The starting design was an antibody Fv directed at the molybdopterin synthase sulfur carrier subunit from Gammaproteobacteria. All structures were predicted, and changes in binding were computed from the modelled interfaces rather than measured.

Target sequence: MIKVLFFAQVRELLGTDSLTLDPRGLTTVEAVRQQLIARGDRWALALEEGKLLAAVNQTLTSFDHPLVSGDEVAFFPPVTGG

Starting design: VH: EVQLVQSGAEVKKPGASVKVSCKASGYTLDGVYMYWVRQAPGQGLEWIGEIFTDDGNTNFNEKFKSRATLTVDTSTSTAYLELSSLRSEDTAVYYCARVNDDVYWGQGTLVTVSS VL: DIQMTQSPSSLSASVGDRVTITCKASQNIRHLVAWFQQKPGKAPKGLIRSTSILLSGVPSRFSGSGSGTDFTLTISSLQPEDFATYYCQQDFRVPLTFGQGTKVEIK

In silico complex, binder last:
């Protein structure tokens, strides 16, 4: 299973702080993002490219980062200001 | 072709509970939101909440959160709304809606709450 | 909660008229507005999602536009079957909210 966490504005827009996904077909962070944006227009907005950062197992990563079962993926917006 | 068929009209006394069913036919309820919306007589539409069918994740209008329960039985392709502690202000037509790229509505279920 | 305010509350128009209904959000909701049609005694019917995307089977005389807080539903040439109440809805942030509705009557 892959655990997905949402923080800050991403969490607020989606109305949830976490979910768990079947790892089949979810070989990268981008694959997870693509599956989630298909849920609906709010998901596509909250996870839109260019305004989203990701971490795997608490380490900031690119969306090309590979995943294995047991990984934890976090999505959050960039920090702005100070 | 997706059709949503809801359970029949209900008459309830204040303080009771009601459970409205919403059965999909022609399709399974995979990977979609089911919305619940009500419309009091002569009034507009009010969103009660939503459930994502694959994982059961819910969001509610806070007005209903303490009294409303949303569930989905995927084996029967049926969504349910249960609303407890009914009051006369809960008299309305209750709709389910299946939402993805398109939206499909059930026919509505009249719930009347009177003494 | 995000309020959606429609105007006008009602209107009368002739067959063939261009009809415009507006919806104003109490805060920026980007492009996440849907429009619904409801005829008396019937369930609502989806028309448009994401401001301007027509749903399946919706006639091309219906269109939507806007962004941010101001949104418009347009019927380019009103038909007799368009007698109905129209609702906008924001799909940007829970709880999802509807406008109060606009009743369109055919003269």
């Amino acid at each position: 299973m892959i655990k997905v966490l949402f923080f800050a504005q991403v969490r607020e827009l989606l109305g949830t702080d976490s979910l768990t996904l079947d790892p089949r077909g979810l070989t990268t962070v981008e694959a997870v993002r693509q599956q989630l944006i298909a849920r609906g227009d709010r998901w596509a907005l909250a996870l839109e490219e260019g305004k989203l950062l990701a971490a795997v197992n608490q380490t900031l990563t690119s969306f090309d980062h590979p995943l294995v079962s047991g990984d934890e993926v976090a999505f959050f917006p960039p920090v702005t200001g100070g | 072709e997706v059709q949503l068929v809801q359970s029949g009209a209900e008459v309830k006394k204040p303080g009771a509970s009601v459970k409205v069913s919403c059965k999909a036919s022609g399709y399974t309820l995979d990977g979609v939101y089911m919305y619940w919306v009500r419309q009091a007589p002569g009034q507009g539409l009010e969103w009660i909440g939503e459930i994502f069918t694959d994982d059961g994740n819910t969001n509610f209008n806070e007005k209903f959160k303490s009294r409303a329960t949303l569930t989905v039985d995927t084996s029967t392709s049926t969504a349910y709304l249960e609303l407890s502690s009914l009051r006369s202000e809960d008299t309305a037509v209750y709709y389910c809606a299946r939402v993805n790229d398109d939206v499909y509505w059930g026919q509505g279920t009249l719930v009347t709450v009177s003494s | 909660d995000i309020q959606m305010t429609q105007s006008p509350s009602s209107l009368s128009a002739s067959v063939g008229d261009r009809v415009t209904i507006t919806c104003k959000a109490s805060q920026n909701i980007r492009h996440l507005v849907a429009w619904f049609q409801q005829k008396p005694g019937k369930a609502p019917k989806g028309l448009i999602r994401s401001t301007s995307i027509l749903l399946s089977g919706v006639p091309s005389r219906f269109s939507g536009s806007g962004s941010g807080t101001d949104f418009t539903l347009t019927i380019s040439s009103l038909q007799p079957e368009d007698f109905a109440t129209y609702y906008c809805q924001q799909d940007f942030r829970v709880p999802l909210t509807f406008g109060q509705g606009t009743k369109v009557e055919i003269k």

Numbering ran sequentially along each chain, not by an antibody scheme. Residues without a chain label belong to the target.

The Fv sat across two helical stretches of the target and their adjoining loops. Heavy-chain Glu50 and light-chain Asp91 formed salt bridges with Arg42, while heavy-chain Asp55 paired with Arg39. Light-chain Arg49 and Arg30 paired with Asp41 and Glu48, respectively. Heavy-chain Tyr33 hydrogen-bonded to Trp43, and light-chain Leu32 and Phe92 lay against Leu45. Each mutant was compared with the template, the best design up to that point.

## Mutant 1

Changing heavy-chain Asn57 to Leu and light-chain Asp91 to Glu left predicted binding essentially unchanged. The leucine, in CDR-H2, gave up a hydrogen bond to Thr16 but rested against both Thr16 and Trp43. The glutamate, in CDR-L3, lost the Arg42 salt bridge and stayed near the like-charged Asp41. Gains and losses may have cancelled.

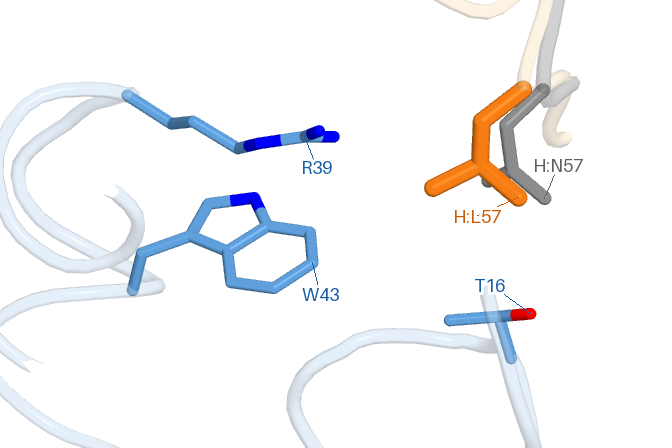
Heavy-chain Asn57 to Leu with Thr16, Arg39 and Trp43, showing the old side chain in gray, the new in orange and target residues in blue. In every panel, a dashed line is a polar contact in that particular model; some don't hold up in repeat predictions, and the text doesn't count them.

## Mutant 2

With heavy-chain Asn57 to Tyr and light-chain Asp91 to Arg, predicted binding was greatly reduced. The complex could not be modelled reliably. An arginine replacing the acidic partner of Arg42 would be expected to repel it, although the bulky tyrosine could also have contributed.

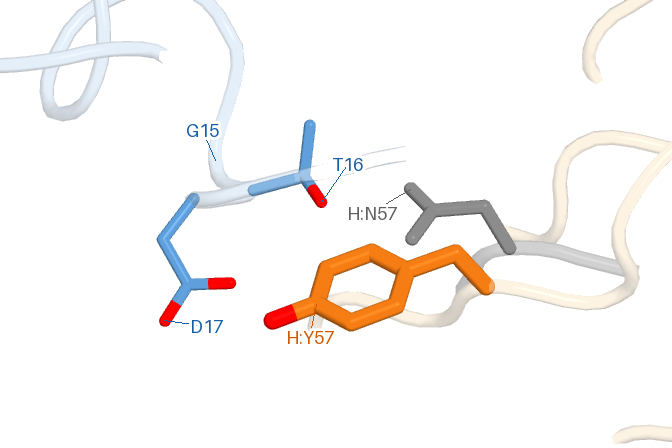
Heavy-chain Asn57 to Tyr with Gly15, Thr16 and Asp17.

## Mutant 3

Light-chain Arg30 to Met and Leu32 to Phe, both in CDR-L1, sharply reduced predicted binding. No dependable binding position emerged. Methionine could not keep the Glu48 salt bridge, and phenylalanine may have been too large for the space beside Asp41, Arg42 and Leu45.

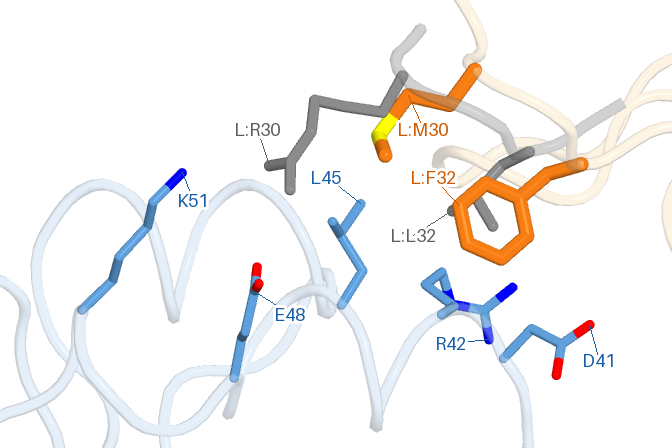
Light-chain Arg30 to Met and Leu32 to Phe with Asp41, Arg42, Leu45, Glu48 and Lys51.

## Mutant 4

Predicted binding stayed about the same after heavy-chain Tyr33 to Phe and light-chain Leu32 to Val. The phenylalanine, in CDR-H1, traded the Trp43 hydrogen bond for packing against Arg39 and Trp43. The valine no longer reached Arg42 but kept Asp41 and Leu45, suggesting that a smaller aliphatic side chain sufficed.

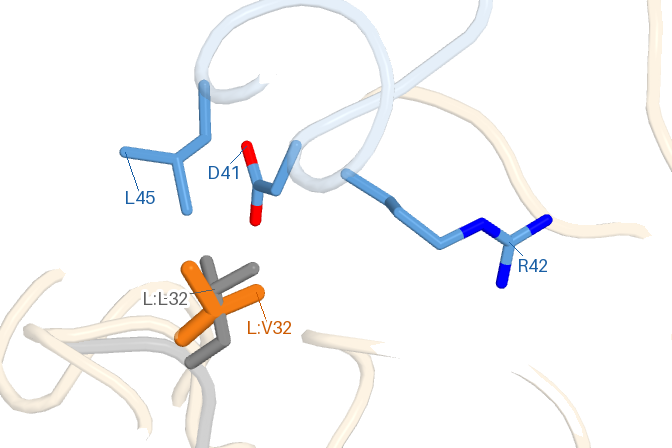
Light-chain Leu32 to Val with Asp41, Arg42 and Leu45.

## Mutant 5

Light-chain Leu32 to Lys and Arg93 to Thr caused a large reduction in predicted binding. The placement of the Fv became uncertain. The replaced arginine had only grazed the target, so the likelier cause was the new positive charge beside Leu45 and Arg42.

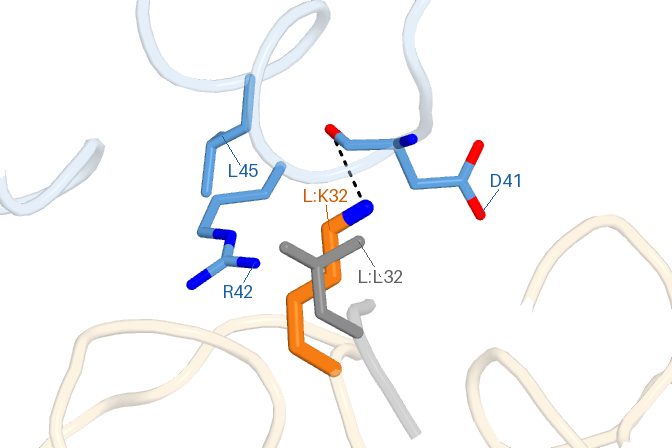
Light-chain Leu32 to Lys with Asp41, Arg42 and Leu45.

## Mutant 6

Combining light-chain Leu32 to Ile with Arg49 to Thr also reduced predicted binding greatly. The isoleucine held only Asp41, losing Arg42 and Leu45. The short, neutral threonine, a framework residue, gave up the salt bridge to Asp41. Either loss could have mattered.

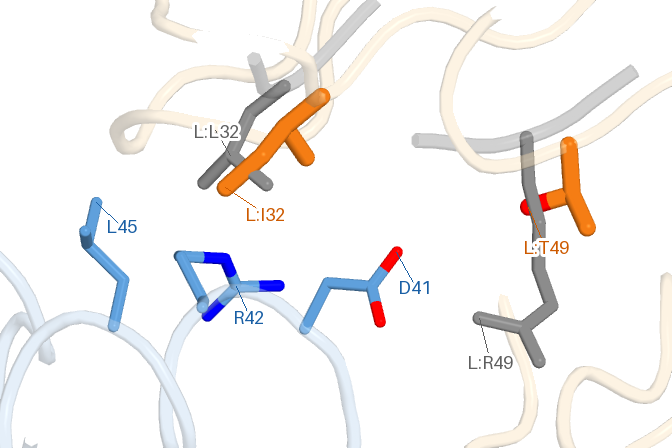
Light-chain Leu32 to Ile and Arg49 to Thr with Asp41, Arg42 and Leu45.

## Mutant 7

Heavy-chain Asp55 to Trp and Asn59 to Arg, both in CDR-H2, left predicted binding much reduced. The modelled complex was too uncertain to assign contacts. Tryptophan removed the charge that had paired with Arg39, and arginine may have crowded the loop at Gly15.

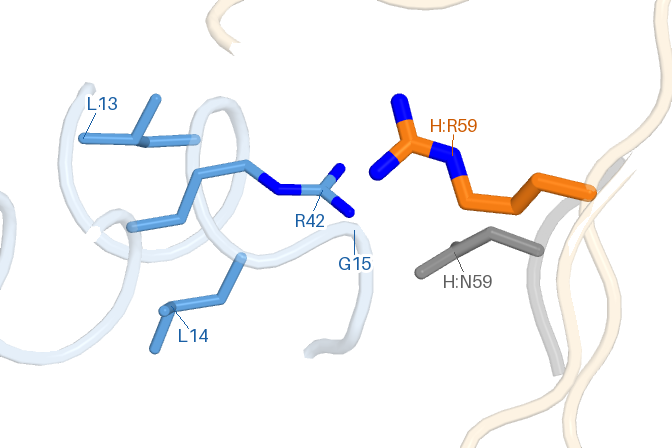
Heavy-chain Asn59 to Arg with Leu13, Leu14, Gly15 and Arg42.

## Mutant 8

Heavy-chain Asn57 to Leu together with light-chain Arg93 to Lys improved predicted binding. The leucine again covered Thr16 and Trp43, and the lysine formed a salt bridge with Glu12, which the arginine had only brushed. Both added contacts plausibly helped. This mutant became the template.

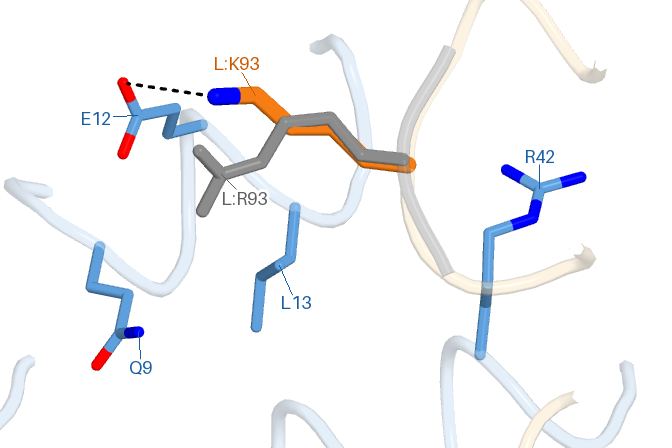
Light-chain Arg93 to Lys with Gln9, Glu12, Leu13 and Arg42.

## Mutant 9

After heavy-chain Asn59 to Asp and light-chain Arg49 to Lys, predicted binding was strongly reduced. In the template, the asparagine hydrogen-bonded to the Leu14 backbone and touched Gly15. Aspartate, which has no side-chain donor, largely lost both contacts. The lysine kept the positive charge but not the Asp41 salt bridge, perhaps for lack of reach. A new hydrogen bond from heavy-chain Tyr35 to Arg42 did not compensate.

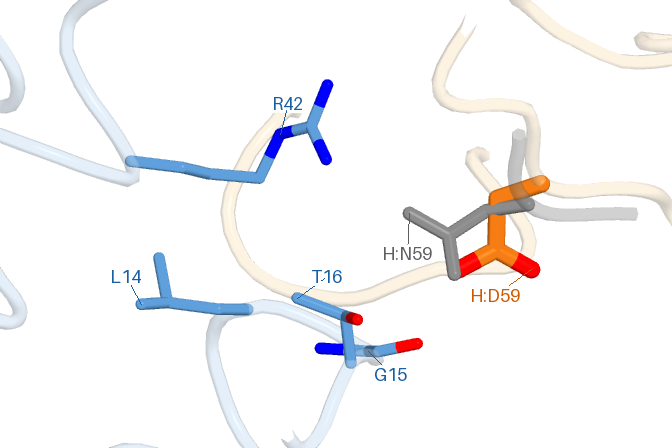
Heavy-chain Asn59 to Asp with Leu14, Gly15, Thr16 and Arg42.

## Mutant 10

Predicted binding improved with light-chain Ser50 to Lys and Phe92 to Tyr. The lysine, in CDR-L2, lay against Asp41 in place of the serine's hydrogen bond, bringing positive charge near that acid. The tyrosine preserved the ring contacts with Leu13 and Leu45 and added a hydrogen bond to Gln9. Both changes were carried into the new template.

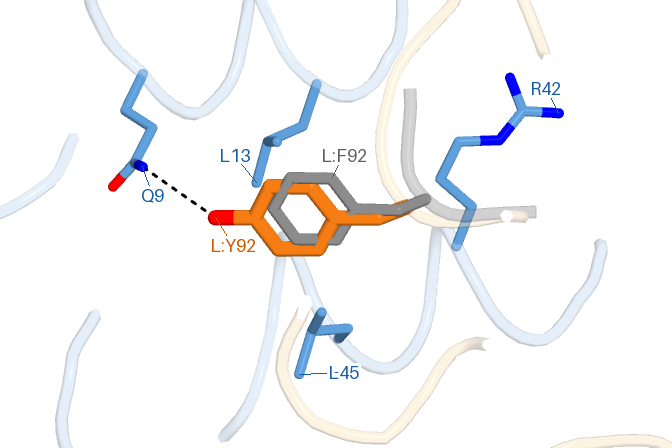
Light-chain Phe92 to Tyr with Gln9, Leu13, Arg42 and Leu45.

## Mutant 11

Light-chain Arg49 to Gln and Asp91 to Glu reduced predicted binding. The glutamine lost contact with the target, and the glutamate only skimmed Arg42. Light-chain Lys50 took over the Asp41 salt bridge, which may explain why the loss was milder than in earlier mutants lacking that arginine.

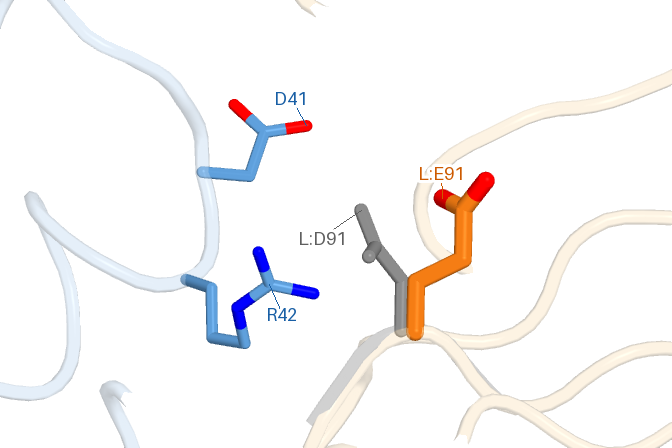
Light-chain Asp91 to Glu with Asp41 and Arg42.

## Mutant 12

Heavy-chain Asp55 to Ser with light-chain Val94 to Ile produced a steep reduction in predicted binding. No trustworthy arrangement was found. As in mutant 7, Arg39 had lost its acidic partner, a plausible shared cause, though the larger isoleucine may also have fitted poorly near Leu13 and Gly15.

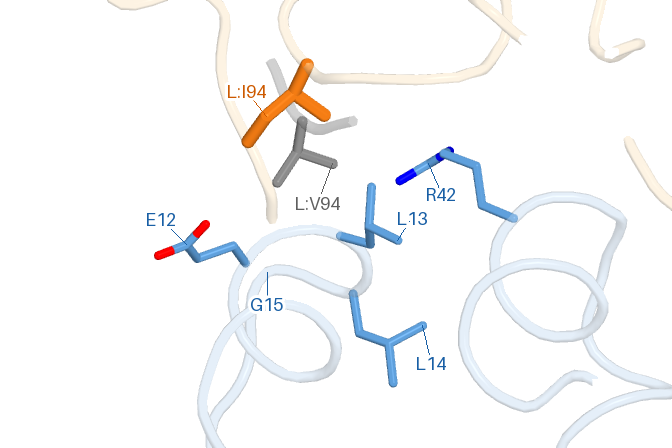
Light-chain Val94 to Ile with Glu12, Leu13, Leu14, Gly15 and Arg42.

## Mutant 13

Changing heavy-chain Met34 to Ile and light-chain Leu96 to Pro improved predicted binding. Neither residue at heavy-chain position 34 made steady target contact, and the proline touched Arg42 less than the leucine had. The gains appeared elsewhere: heavy-chain Tyr35 hydrogen-bonded to Arg42, while light-chain Val94 met Gly15 and formed a backbone-to-backbone hydrogen bond with Leu13. Light-chain Arg30 and Asp91 also shed like-charge contacts. The changes may have helped the loops settle, and both entered the template.

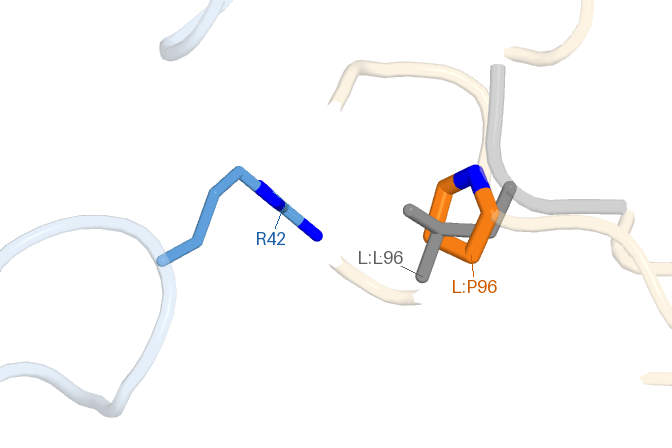
Light-chain Leu96 to Pro with Arg42.

## Mutant 14

Heavy-chain Asn59 to Ile and light-chain Ser52 to Asn made little difference to predicted binding. The isoleucine exchanged the Leu14 hydrogen bond for packing against Gly15 and Thr16, so that bond appeared replaceable. The light-chain position made no lasting contact before or after. The template was retained.

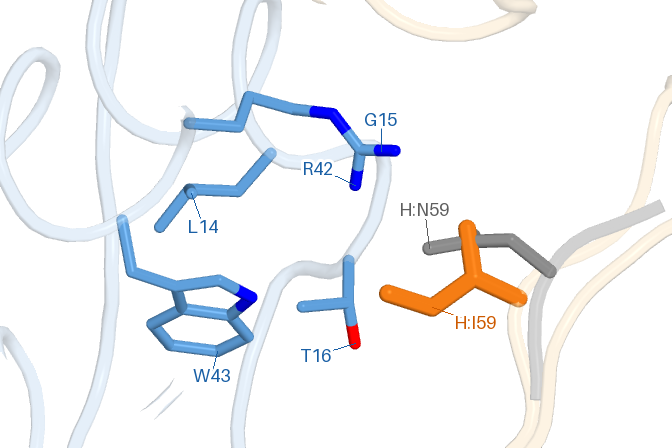
Heavy-chain Asn59 to Ile with Leu14, Gly15, Thr16, Arg42 and Trp43.

## Mutant 15

With heavy-chain Tyr33 to Phe and Phe52 to Tyr, predicted binding was about unchanged. The phenylalanine again replaced the Trp43 hydrogen bond with packing, and the tyrosine lay against Arg39 as its predecessor had. The rings seemed to matter more than their hydroxyls.

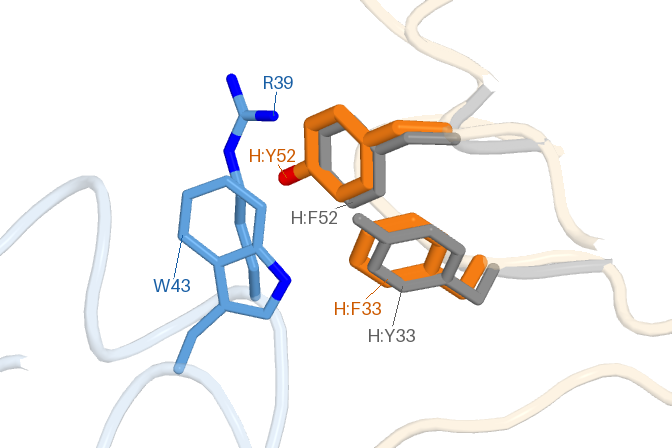
Heavy-chain Tyr33 to Phe and Phe52 to Tyr with Arg39 and Trp43.

## Mutant 16

Predicted binding was greatly reduced by heavy-chain Glu50 to Asp with light-chain Lys93 to His. The aspartate lost the Arg42 salt bridge, probably because it was too short. The lysine had rested on Leu13 in this template, whereas histidine only grazed Glu12. The hydrogen bonds made by heavy-chain Tyr35 and light-chain Val94 also disappeared.

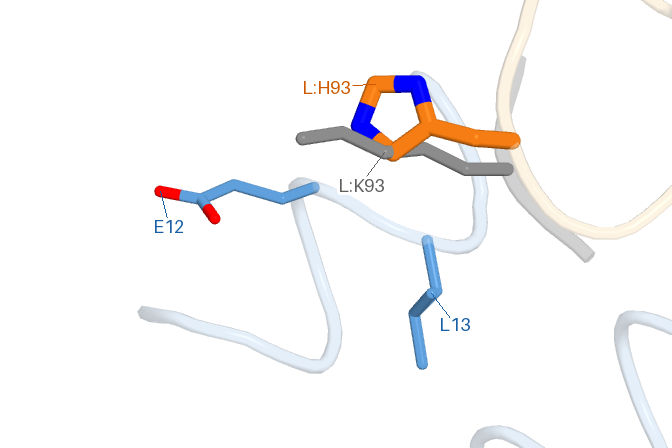
Light-chain Lys93 to His with Glu12 and Leu13.

## Mutant 17

Heavy-chain Phe52 to Ile and light-chain Tyr92 to Asn markedly reduced predicted binding. The isoleucine still contacted Arg39 and added Trp43, but the asparagine lost the Gln9 hydrogen bond and scarcely reached Leu13 or Leu45. Light-chain Arg30 also parted from Glu48. Removal of the light-chain ring seemed the likelier cause.

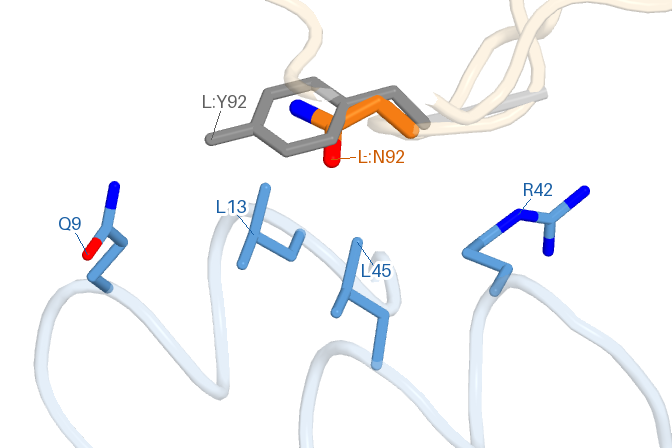
Light-chain Tyr92 to Asn with Gln9, Leu13, Arg42 and Leu45.

## Mutant 18

Heavy-chain Phe52 to Lys with light-chain Tyr92 to Phe reduced predicted binding. The lysine put a positive charge beside Arg39, and the phenylalanine kept both leucine contacts but lost the Gln9 hydrogen bond. Repulsion and the missing bond may both have contributed.

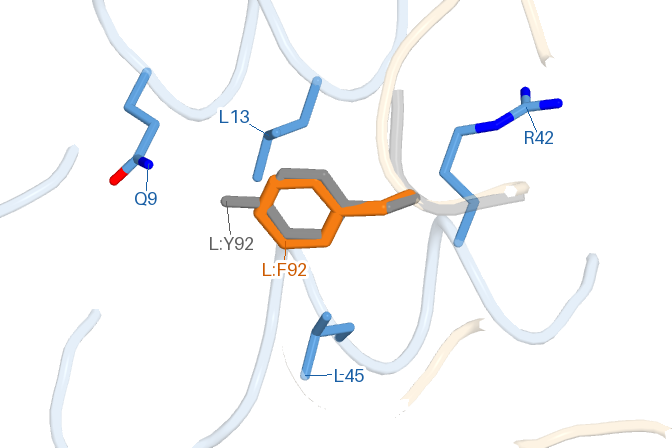
Light-chain Tyr92 to Phe with Gln9, Leu13, Arg42 and Leu45.

## What the predictions favored

Mutant 13 was the best design, with a confidently modelled interface and predicted binding greatly improved over the start. It carried heavy-chain Met34 to Ile and Asn57 to Leu, and light-chain Ser50 to Lys, Phe92 to Tyr, Arg93 to Lys and Leu96 to Pro.

Final design: VH: EVQLVQSGAEVKKPGASVKVSCKASGYTLDGVYIYWVRQAPGQGLEWIGEIFTDDGLTNFNEKFKSRATLTVDTSTSTAYLELSSLRSEDTAVYYCARVNDDVYWGQGTLVTVSS VL: DIQMTQSPSSLSASVGDRVTITCKASQNIRHLVAWFQQKPGKAPKGLIRKTSILLSGVPSRFSGSGSGTDFTLTISSLQPEDFATYYCQQDYKVPPTFGQGTKVEIK

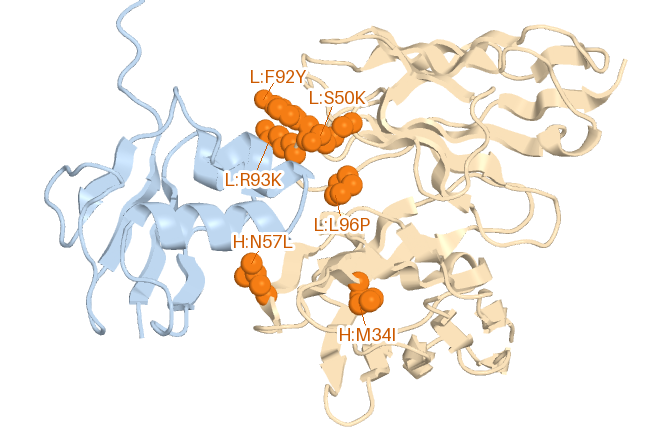
The final complex, with the target in pale blue, the binder in pale orange and side chains differing from the start as orange spheres.

Because changes came in pairs, individual contributions remained inferences. The predictions favored opposite charges with sufficient reach: heavy-chain Glu50 and light-chain Asp91 at Arg42, heavy-chain Asp55 at Arg39, and light-chain Arg49 and Arg30 at Asp41 and Glu48.

Around these, they favored light-chain Tyr92 spanning Leu13, Leu45 and Gln9, leucine or valine at light-chain 32, and rings at heavy-chain 33 and 52 by Trp43 and Arg39. Heavy-chain Leu57 covering Thr16 and Trp43, lysines at light-chain 50 and 93, and the backbone of light-chain Val94 meeting Leu13 all accompanied gains.

The predictions disfavored removing or shortening the salt-bridge partners, bringing new positive charge against Arg39 or Arg42, placing bulk or charge at light-chain 32 or heavy-chain 59, and losing the ring at light-chain 92.